Target, a putative pterin-4-alpha-carbinolamine dehydratase: MRPEKLDAAAIAEHLHKMEGWVLAEDGGSIWKTFRFKTFAEAFTFMTQCAFAAEKLNHHPEWFNVYNKVDVTLSTHDADGLTELDFKLAAKMDQAAEGRMPDHM

Starting nanobody: QLQLVESGGGLVQPGGSLRLSCEASGFPVSNLPMYWYRQAPGKQRELVAFISIAGYTRYADSVKGRFTISRDNAKNTVYLQMNSLRPEDTAIYYCAKRDLDAEEPSLYWGKGTPVTVSS

Predicted complex (target, then binder):
Amino acid sequence: MRPEKLDAAAIAEHLHKMEGWVLAEDGGSIWKTFRFKTFAEAFTFMTQCAFAAEKLNHHPEWFNVYNKVDVTLSTHDADGLTELDFKLAAKMDQAAEGRMPDHM
Amino acid sequence: QLQLVESGGGLVQPGGSLRLSCEASGFPVSNLPMYWYRQAPGKQRELVAFISIAGYTRYADSVKGRFTISRDNAKNTVYLQMNSLRPEDTAIYYCAKRDLDAEEPSLYWGKGTPVTVSS
């Protein structure tokens, strides 16, 4: 079953409740760069996100270098963004809580 | 030293083709999404094409079916194949990537390569 592609109003509503996620200009993806104090914290974050992604059966495209994790979320089968992208984004924000540098 | 260097621009007739190249140094082009943007005279920069880490591509509506983004990881280069060119495609074309070191969400831009489509 294919998840439903969200319209611009629904996307805006989700983004309004979140911080740091950037909507691609074509409306087809959202992205965020997470920064951590150490590599161990970045890897722990990724591990926690991996369990969330598997549970949702929805996975990010992401890249880790040392203490940074660059994340892109999109639903390719819907050619855009779906509720699953925002559910995973919320789980990623939750996993990052308390692991990021003290001063921001 | 991080660099993005575009080439392949020039003057071309309507209906013609060009292939732009973006050579990257200081990072592998396979590790991050890569972008092509363009800026026409008197206009703001606009997204033309995007390629994700996994190779998923997206295009501006104005170029769908005519332009193709690709990359060659061995040459650390991103390409934009532009077919069926129109005068409204006249612009400076920029390669870009996400700037992971910036404190605010932003892109790192190449120098640009000019494209003119005219009779």

The site covers target β-strands carrying Trp31, Arg35, Glu61, Phe63, Asp70 and Thr72, along with helical His76 and the acidic loop residues Glu25, Asp26 and Asp79. The binder's CDR1 lies against Phe63, CDR2 runs beside Glu61, and CDR3 covers Trp31 and Asp70. Numbering is sequential along each chain, with no antibody scheme. All structures and outcomes here are computed predictions, not measurements.

## Candidate 1: position 101

The CDR3 mutation p.Asp101Tyr leaves predicted binding about the same. A salt bridge to target Lys68 gives way to tyrosine packing against that lysine, so the charge pair appears replaceable. The starting design remains the current lead.

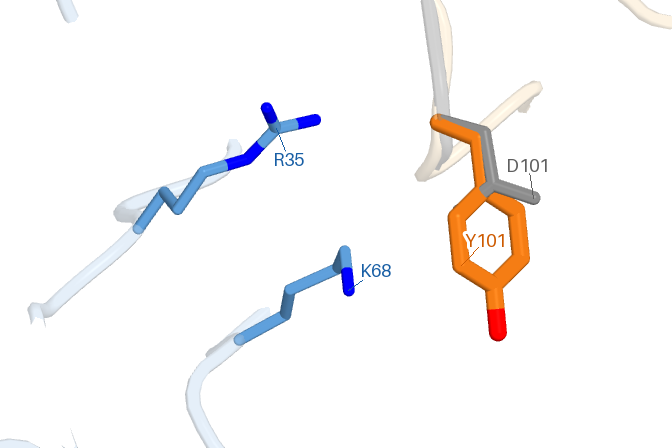
Binder p.Asp101Tyr, with the old side chain gray, the new one orange, and target Arg35 and Lys68 blue. Each close-up shows one of several predicted models, with close polar atoms joined by dashes; the description keeps to bonds found in a majority of the models.

## Candidate 2: position 54

In CDR2, p.Ala54Ser is expected to help and becomes the current lead. Serine keeps the backbone hydrogen bond to target Glu61 and adds one from its hydroxyl, which plausibly suits a carboxylate better than alanine's methyl does. Binder Arg58 also gains a hydrogen bond to the backbone of target Asp26.

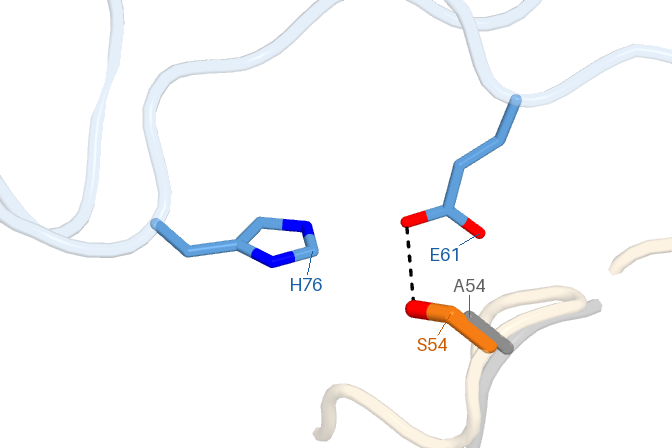
The p.Ala54Ser mutation beside target Glu61 and His76.

## Candidate 3: position 33

Introducing p.Pro33His in CDR1 brings a large predicted loss. Proline only grazes target Asp70 and Thr72, yet the histidine variant cannot be placed reliably. Proline may matter for the loop's shape or for its compact fit.

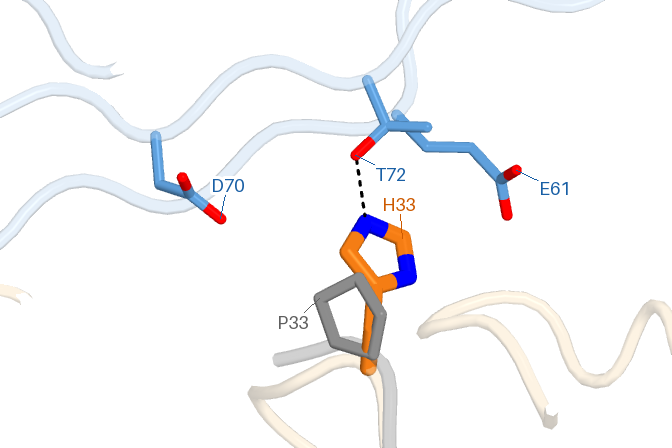
Target Glu61, Asp70 and Thr72 around p.Pro33His.

## Candidate 4: position 56

The CDR2 mutation p.Tyr56Ile is predicted to destabilize the complex severely. Tyrosine rests against target His76 and hydrogen-bonds to Asp79, whereas branched isoleucine offers neither ring nor hydroxyl. That may explain the loss, though the variant has no dependable model to inspect.

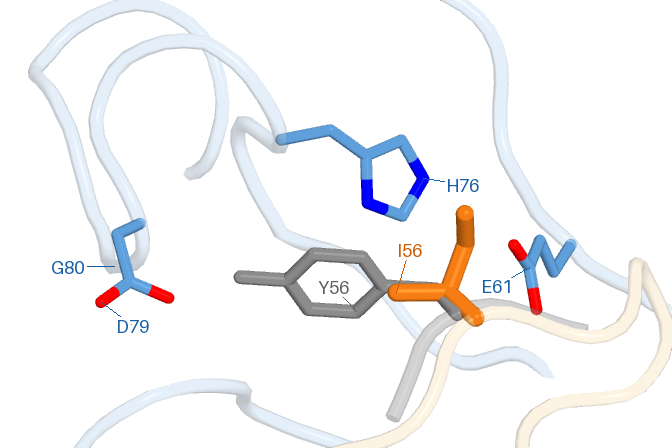
A view of p.Tyr56Ile with target Glu61, His76, Asp79 and Gly80.

## Candidate 5: position 31

With p.Asn31Gly in CDR1, the binder underperforms the current lead in silico. Asparagine lies against target Phe63, which glycine hardly reaches. Removing the side chain probably uncovers part of that ring and may loosen the loop.

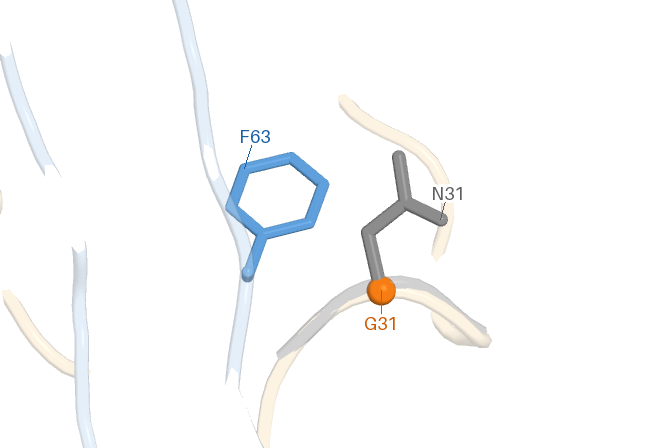
The p.Asn31Gly site next to target Phe63.

## Candidate 6: position 33

The mutation p.Pro33Thr is expected to hurt badly. Proline's light contact with target Asp70 and Thr72 gives way to an uncertain binding mode. Threonine is much smaller than histidine, so bulk alone seems unlikely to explain both losses.

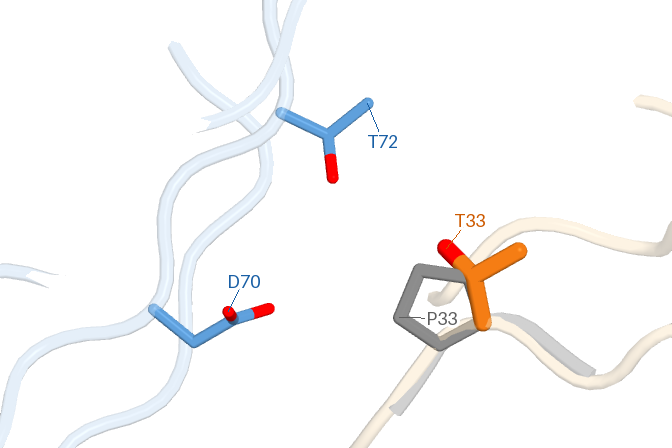
The p.Pro33Thr variant overlaid on the earlier design's pose, with target Asp70 and Thr72.

## Candidate 7: position 58

In CDR2, p.Arg58Thr is predicted to diminish binding sharply. Arginine forms salt bridges with target Asp26 and Asp79, hydrogen-bonds to their backbones and lies against Gly28. Threonine yields no convincing complex, presumably lacking the reach and charge for these acidic loops.

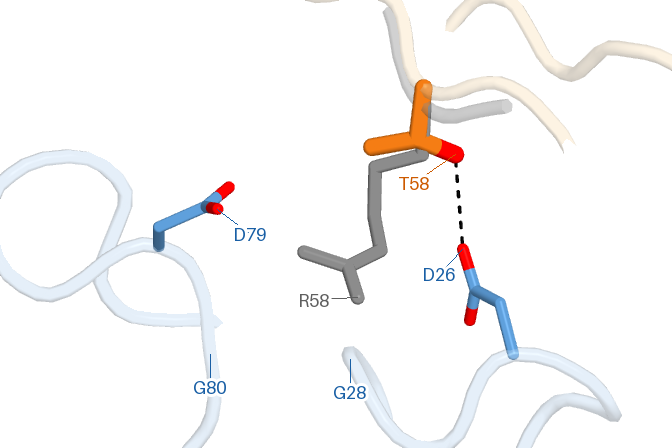
Target Asp26, Gly28, Asp79 and Gly80 around p.Arg58Thr.

## Candidate 8: position 52

A large predicted loss follows p.Ser52His in CDR2. Serine hydrogen-bonds to target Glu61, while the histidine variant has no trustworthy placement. The ring may be too large for a spot that accommodates a hydroxyl.

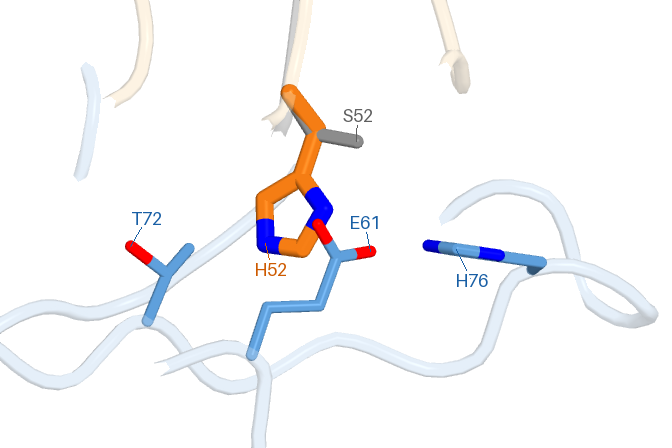
The p.Ser52His variant superimposed on the earlier design's pose, with target Glu61, Thr72 and His76.

## Candidate 9: position 32

The CDR1 mutation p.Leu32Ile is expected to hurt. Leucine nestles against target Phe63 and Asp70, but isoleucine loses Phe63 and only brushes Asp70. The two are isomers, so the position of the branch probably matters more than hydrophobicity.

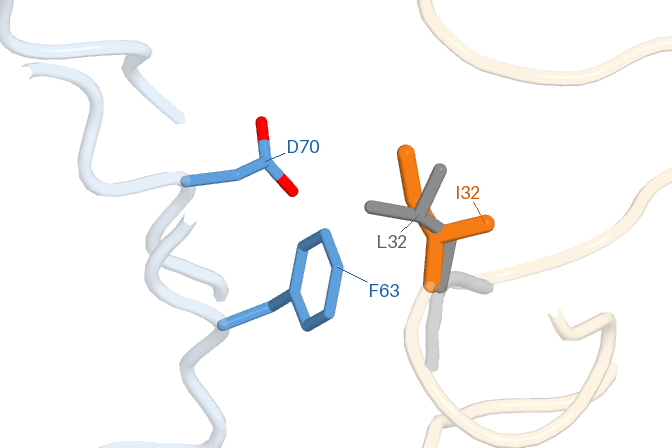
A close view of p.Leu32Ile with target Phe63 and Asp70.

## Candidate 10: position 58

With p.Arg58Ser, the binder greatly underperforms in silico. Serine cannot reproduce arginine's salt bridges to target Asp26 and Asp79, and no reliable complex emerges. As with threonine, a short neutral side chain seems insufficient.

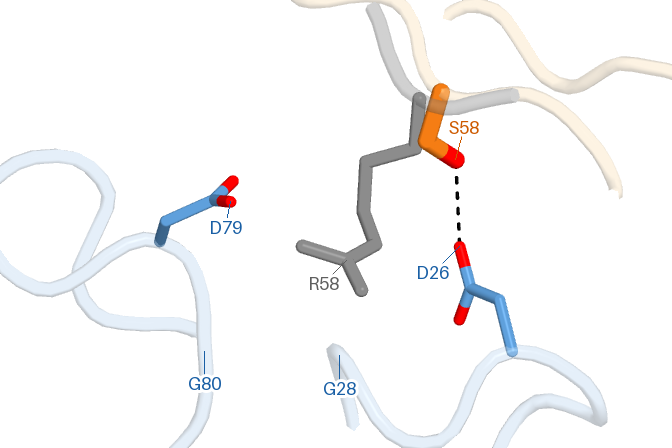
The p.Arg58Ser mutation among target Asp26, Gly28, Asp79 and Gly80.

## Candidate 11: position 98

In CDR3, p.Arg98Gln is predicted to destabilize the complex markedly. Arginine lies against target Trp31, forms a salt bridge with Asp70 and hydrogen-bonds to Thr72. Glutamine leaves the binding mode unresolved, perhaps because its amide serves the neighboring ring and carboxylate poorly.

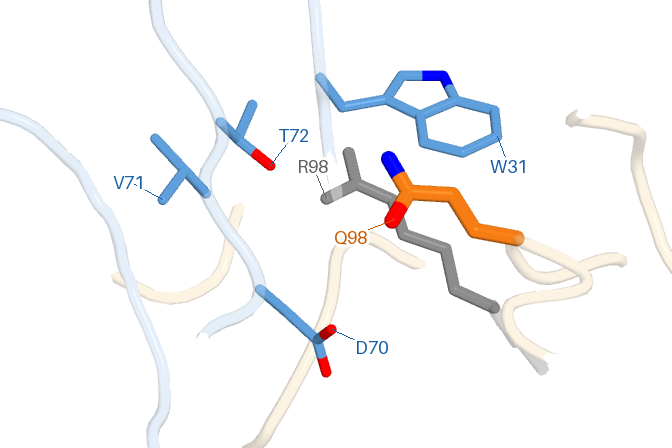
Target Trp31, Asp70, Val71 and Thr72 around p.Arg98Gln.

## Candidate 12: position 100

The CDR3 mutation p.Leu100Phe gives a predicted loss. Phenylalanine keeps leucine's backbone hydrogen bond to target Arg35 and its packing with Phe63 and Asp70, and also reaches Thr33, Val65 and Lys68. Elsewhere, binder Tyr37 loses touch with target Glu25. These contacts do not clearly explain the result.

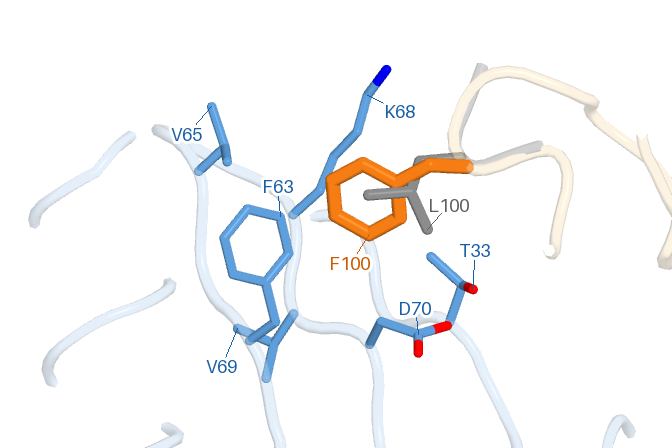
The p.Leu100Phe site with target Thr33, Phe63, Val65, Lys68, Val69 and Asp70.

## Candidate 13: position 31

The mutation p.Asn31Tyr is predicted to boost binding and joins Ser54 in the current lead. Both old and new side chains contact target Phe63, but an aromatic ring probably covers it better than a small amide. The contact between binder Tyr37 and target Glu25 disappears here too, so it seems dispensable.

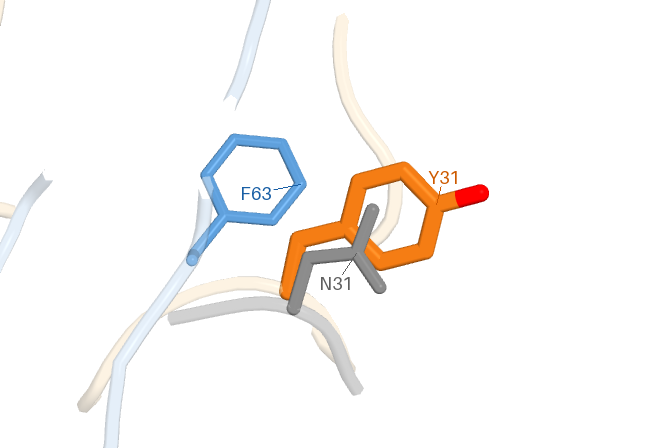
Target Phe63 beside p.Asn31Tyr.

## Candidate 14: position 98

On this background, p.Arg98Ile is expected to hurt severely. Arginine's contacts with target Trp31, Asp70 and Thr72 give way to a complex too uncertain to interpret. A purely aliphatic side chain may leave Asp70 without a polar partner.

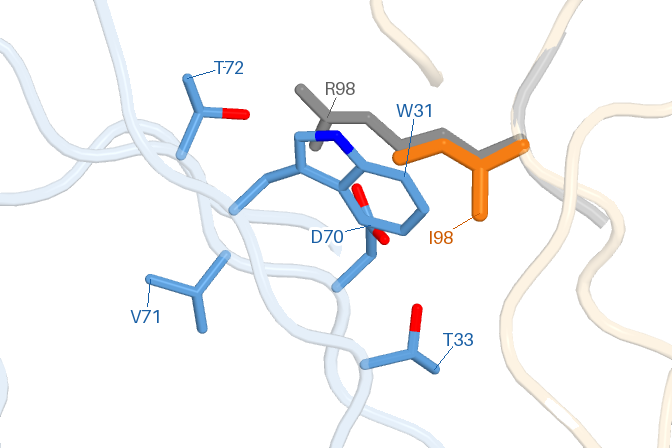
The p.Arg98Ile variant laid over the earlier design's pose, with target Trp31, Thr33, Asp70, Val71 and Thr72.

## Candidate 15: position 98

With p.Arg98His, the binder outperforms the current lead in silico and replaces it. Histidine packs against target Trp31 and Asp70 and hydrogen-bonds to Asp70, giving up arginine's salt bridge and its bond to Thr72. Both residues offer a broad, flat group that donates hydrogen bonds, which may matter more than charge.

Other shifts could contribute. Binder Pro33 now packs against target Thr72, and binder Ile53 against target Glu61. Binder Arg58 gains a hydrogen bond to target Ser29, while losing its packing with Asp26 and both its salt bridge and backbone hydrogen bond to Asp79.

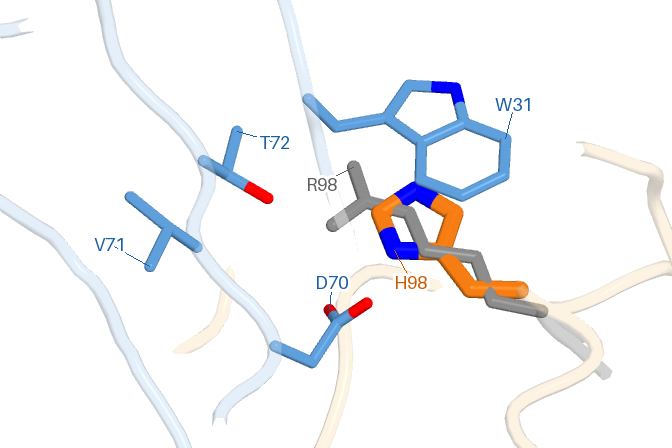
A view of p.Arg98His with target Trp31, Asp70, Val71 and Thr72.

## Candidate 16: position 56

The mutation p.Tyr56Leu is predicted to diminish binding. Leucine still meets target His76 but loses tyrosine's packing and hydrogen bond with Asp79. Together with the isoleucine result, this suggests that aliphatic packing cannot replace a ring tipped with a hydroxyl.

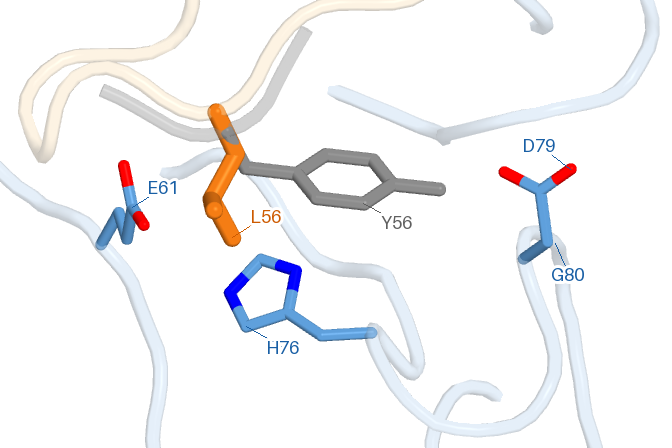
Target Glu61, His76, Asp79 and Gly80 around p.Tyr56Leu.

## Candidate 17: position 52

Repeated with Tyr31 and His98 present, p.Ser52His again produces a large predicted loss. Serine's hydrogen bond to target Glu61 disappears, and histidine merely skims Ser29, Glu61, Thr72, Ser74 and His76. Binder Pro33 loses its packing with target Thr72, and binder Arg58 shifts from target Ser29 toward Asp26 and Asp79. The larger residue seems to disturb how the binder sits.

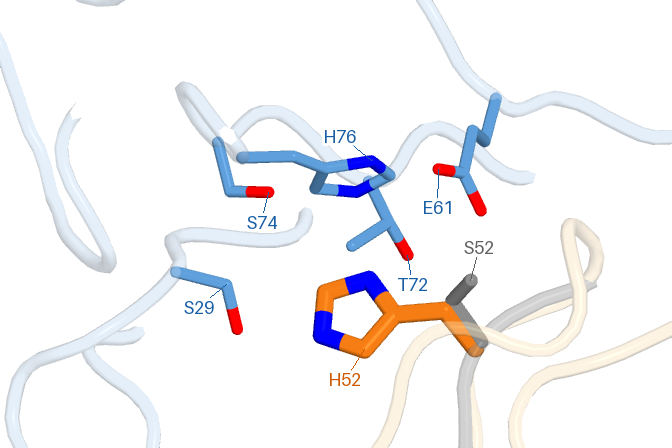
The p.Ser52His mutation with target Ser29, Glu61, Thr72, Ser74 and His76.

## Candidate 18: position 33

Introducing p.Pro33Asn is predicted to destabilize the complex greatly. Packing against target Thr72 becomes a hydrogen bond, and binder Arg58 and Pro105 gain packing with target Asp26 and Trp31, respectively. However, binder Leu32 loses its packing with target Asp70, and binder Ile53 its backbone hydrogen bond to target Glu61. Proline may therefore help position its neighbors.

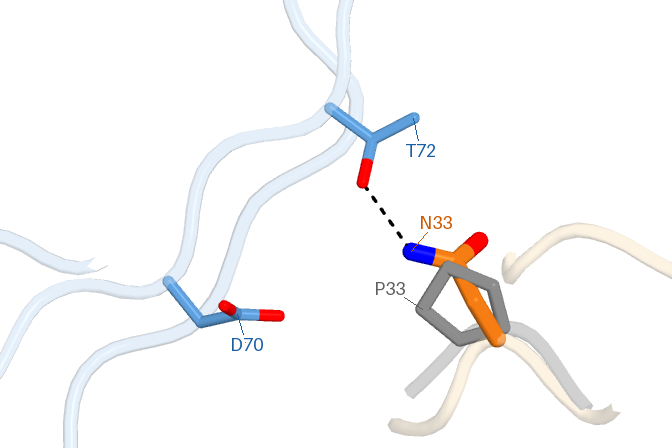
Target Asp70 and Thr72 beside p.Pro33Asn.

## The resulting design

The best design carries p.Asn31Tyr + p.Ala54Ser + p.Arg98His. It far outperforms the start in silico, and its interface is predicted with confidence.

Final sequence: QLQLVESGGGLVQPGGSLRLSCEASGFPVSYLPMYWYRQAPGKQRELVAFISISGYTRYADSVKGRFTISRDNAKNTVYLQMNSLRPEDTAIYYCAKHDLDAEEPSLYWGKGTPVTVSS

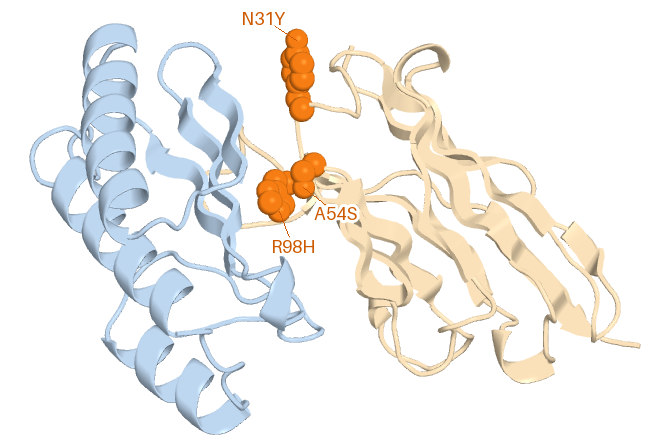
The whole final complex, with the target pale blue, the binder pale orange and the side chains changed from the start as orange spheres.

At target Phe63, the predictions favor well-fitted hydrophobic cover: an aromatic residue at binder position 31 and leucines at 32 and 100. At target Glu61, they favor small hydroxyl side chains at binder positions 52 and 54, supported by backbone hydrogen bonds from 53 and 54.

The target's acidic loops are best served in these models by binder Tyr56 reaching Asp79 and binder Arg58 pairing with Asp26. Beside target Trp31 and Asp70, binder position 98 suits a broad, flat hydrogen-bond donor, with histidine ahead of arginine. Binder Pro33 is worth keeping despite its modest contacts, while position 101 accepts aspartate or tyrosine.

The predictions argue against glycine at 31, isoleucine at 32, added bulk at 52 or 100, aliphatic residues at 56, short neutral ones at 58, and glutamine or isoleucine at 98.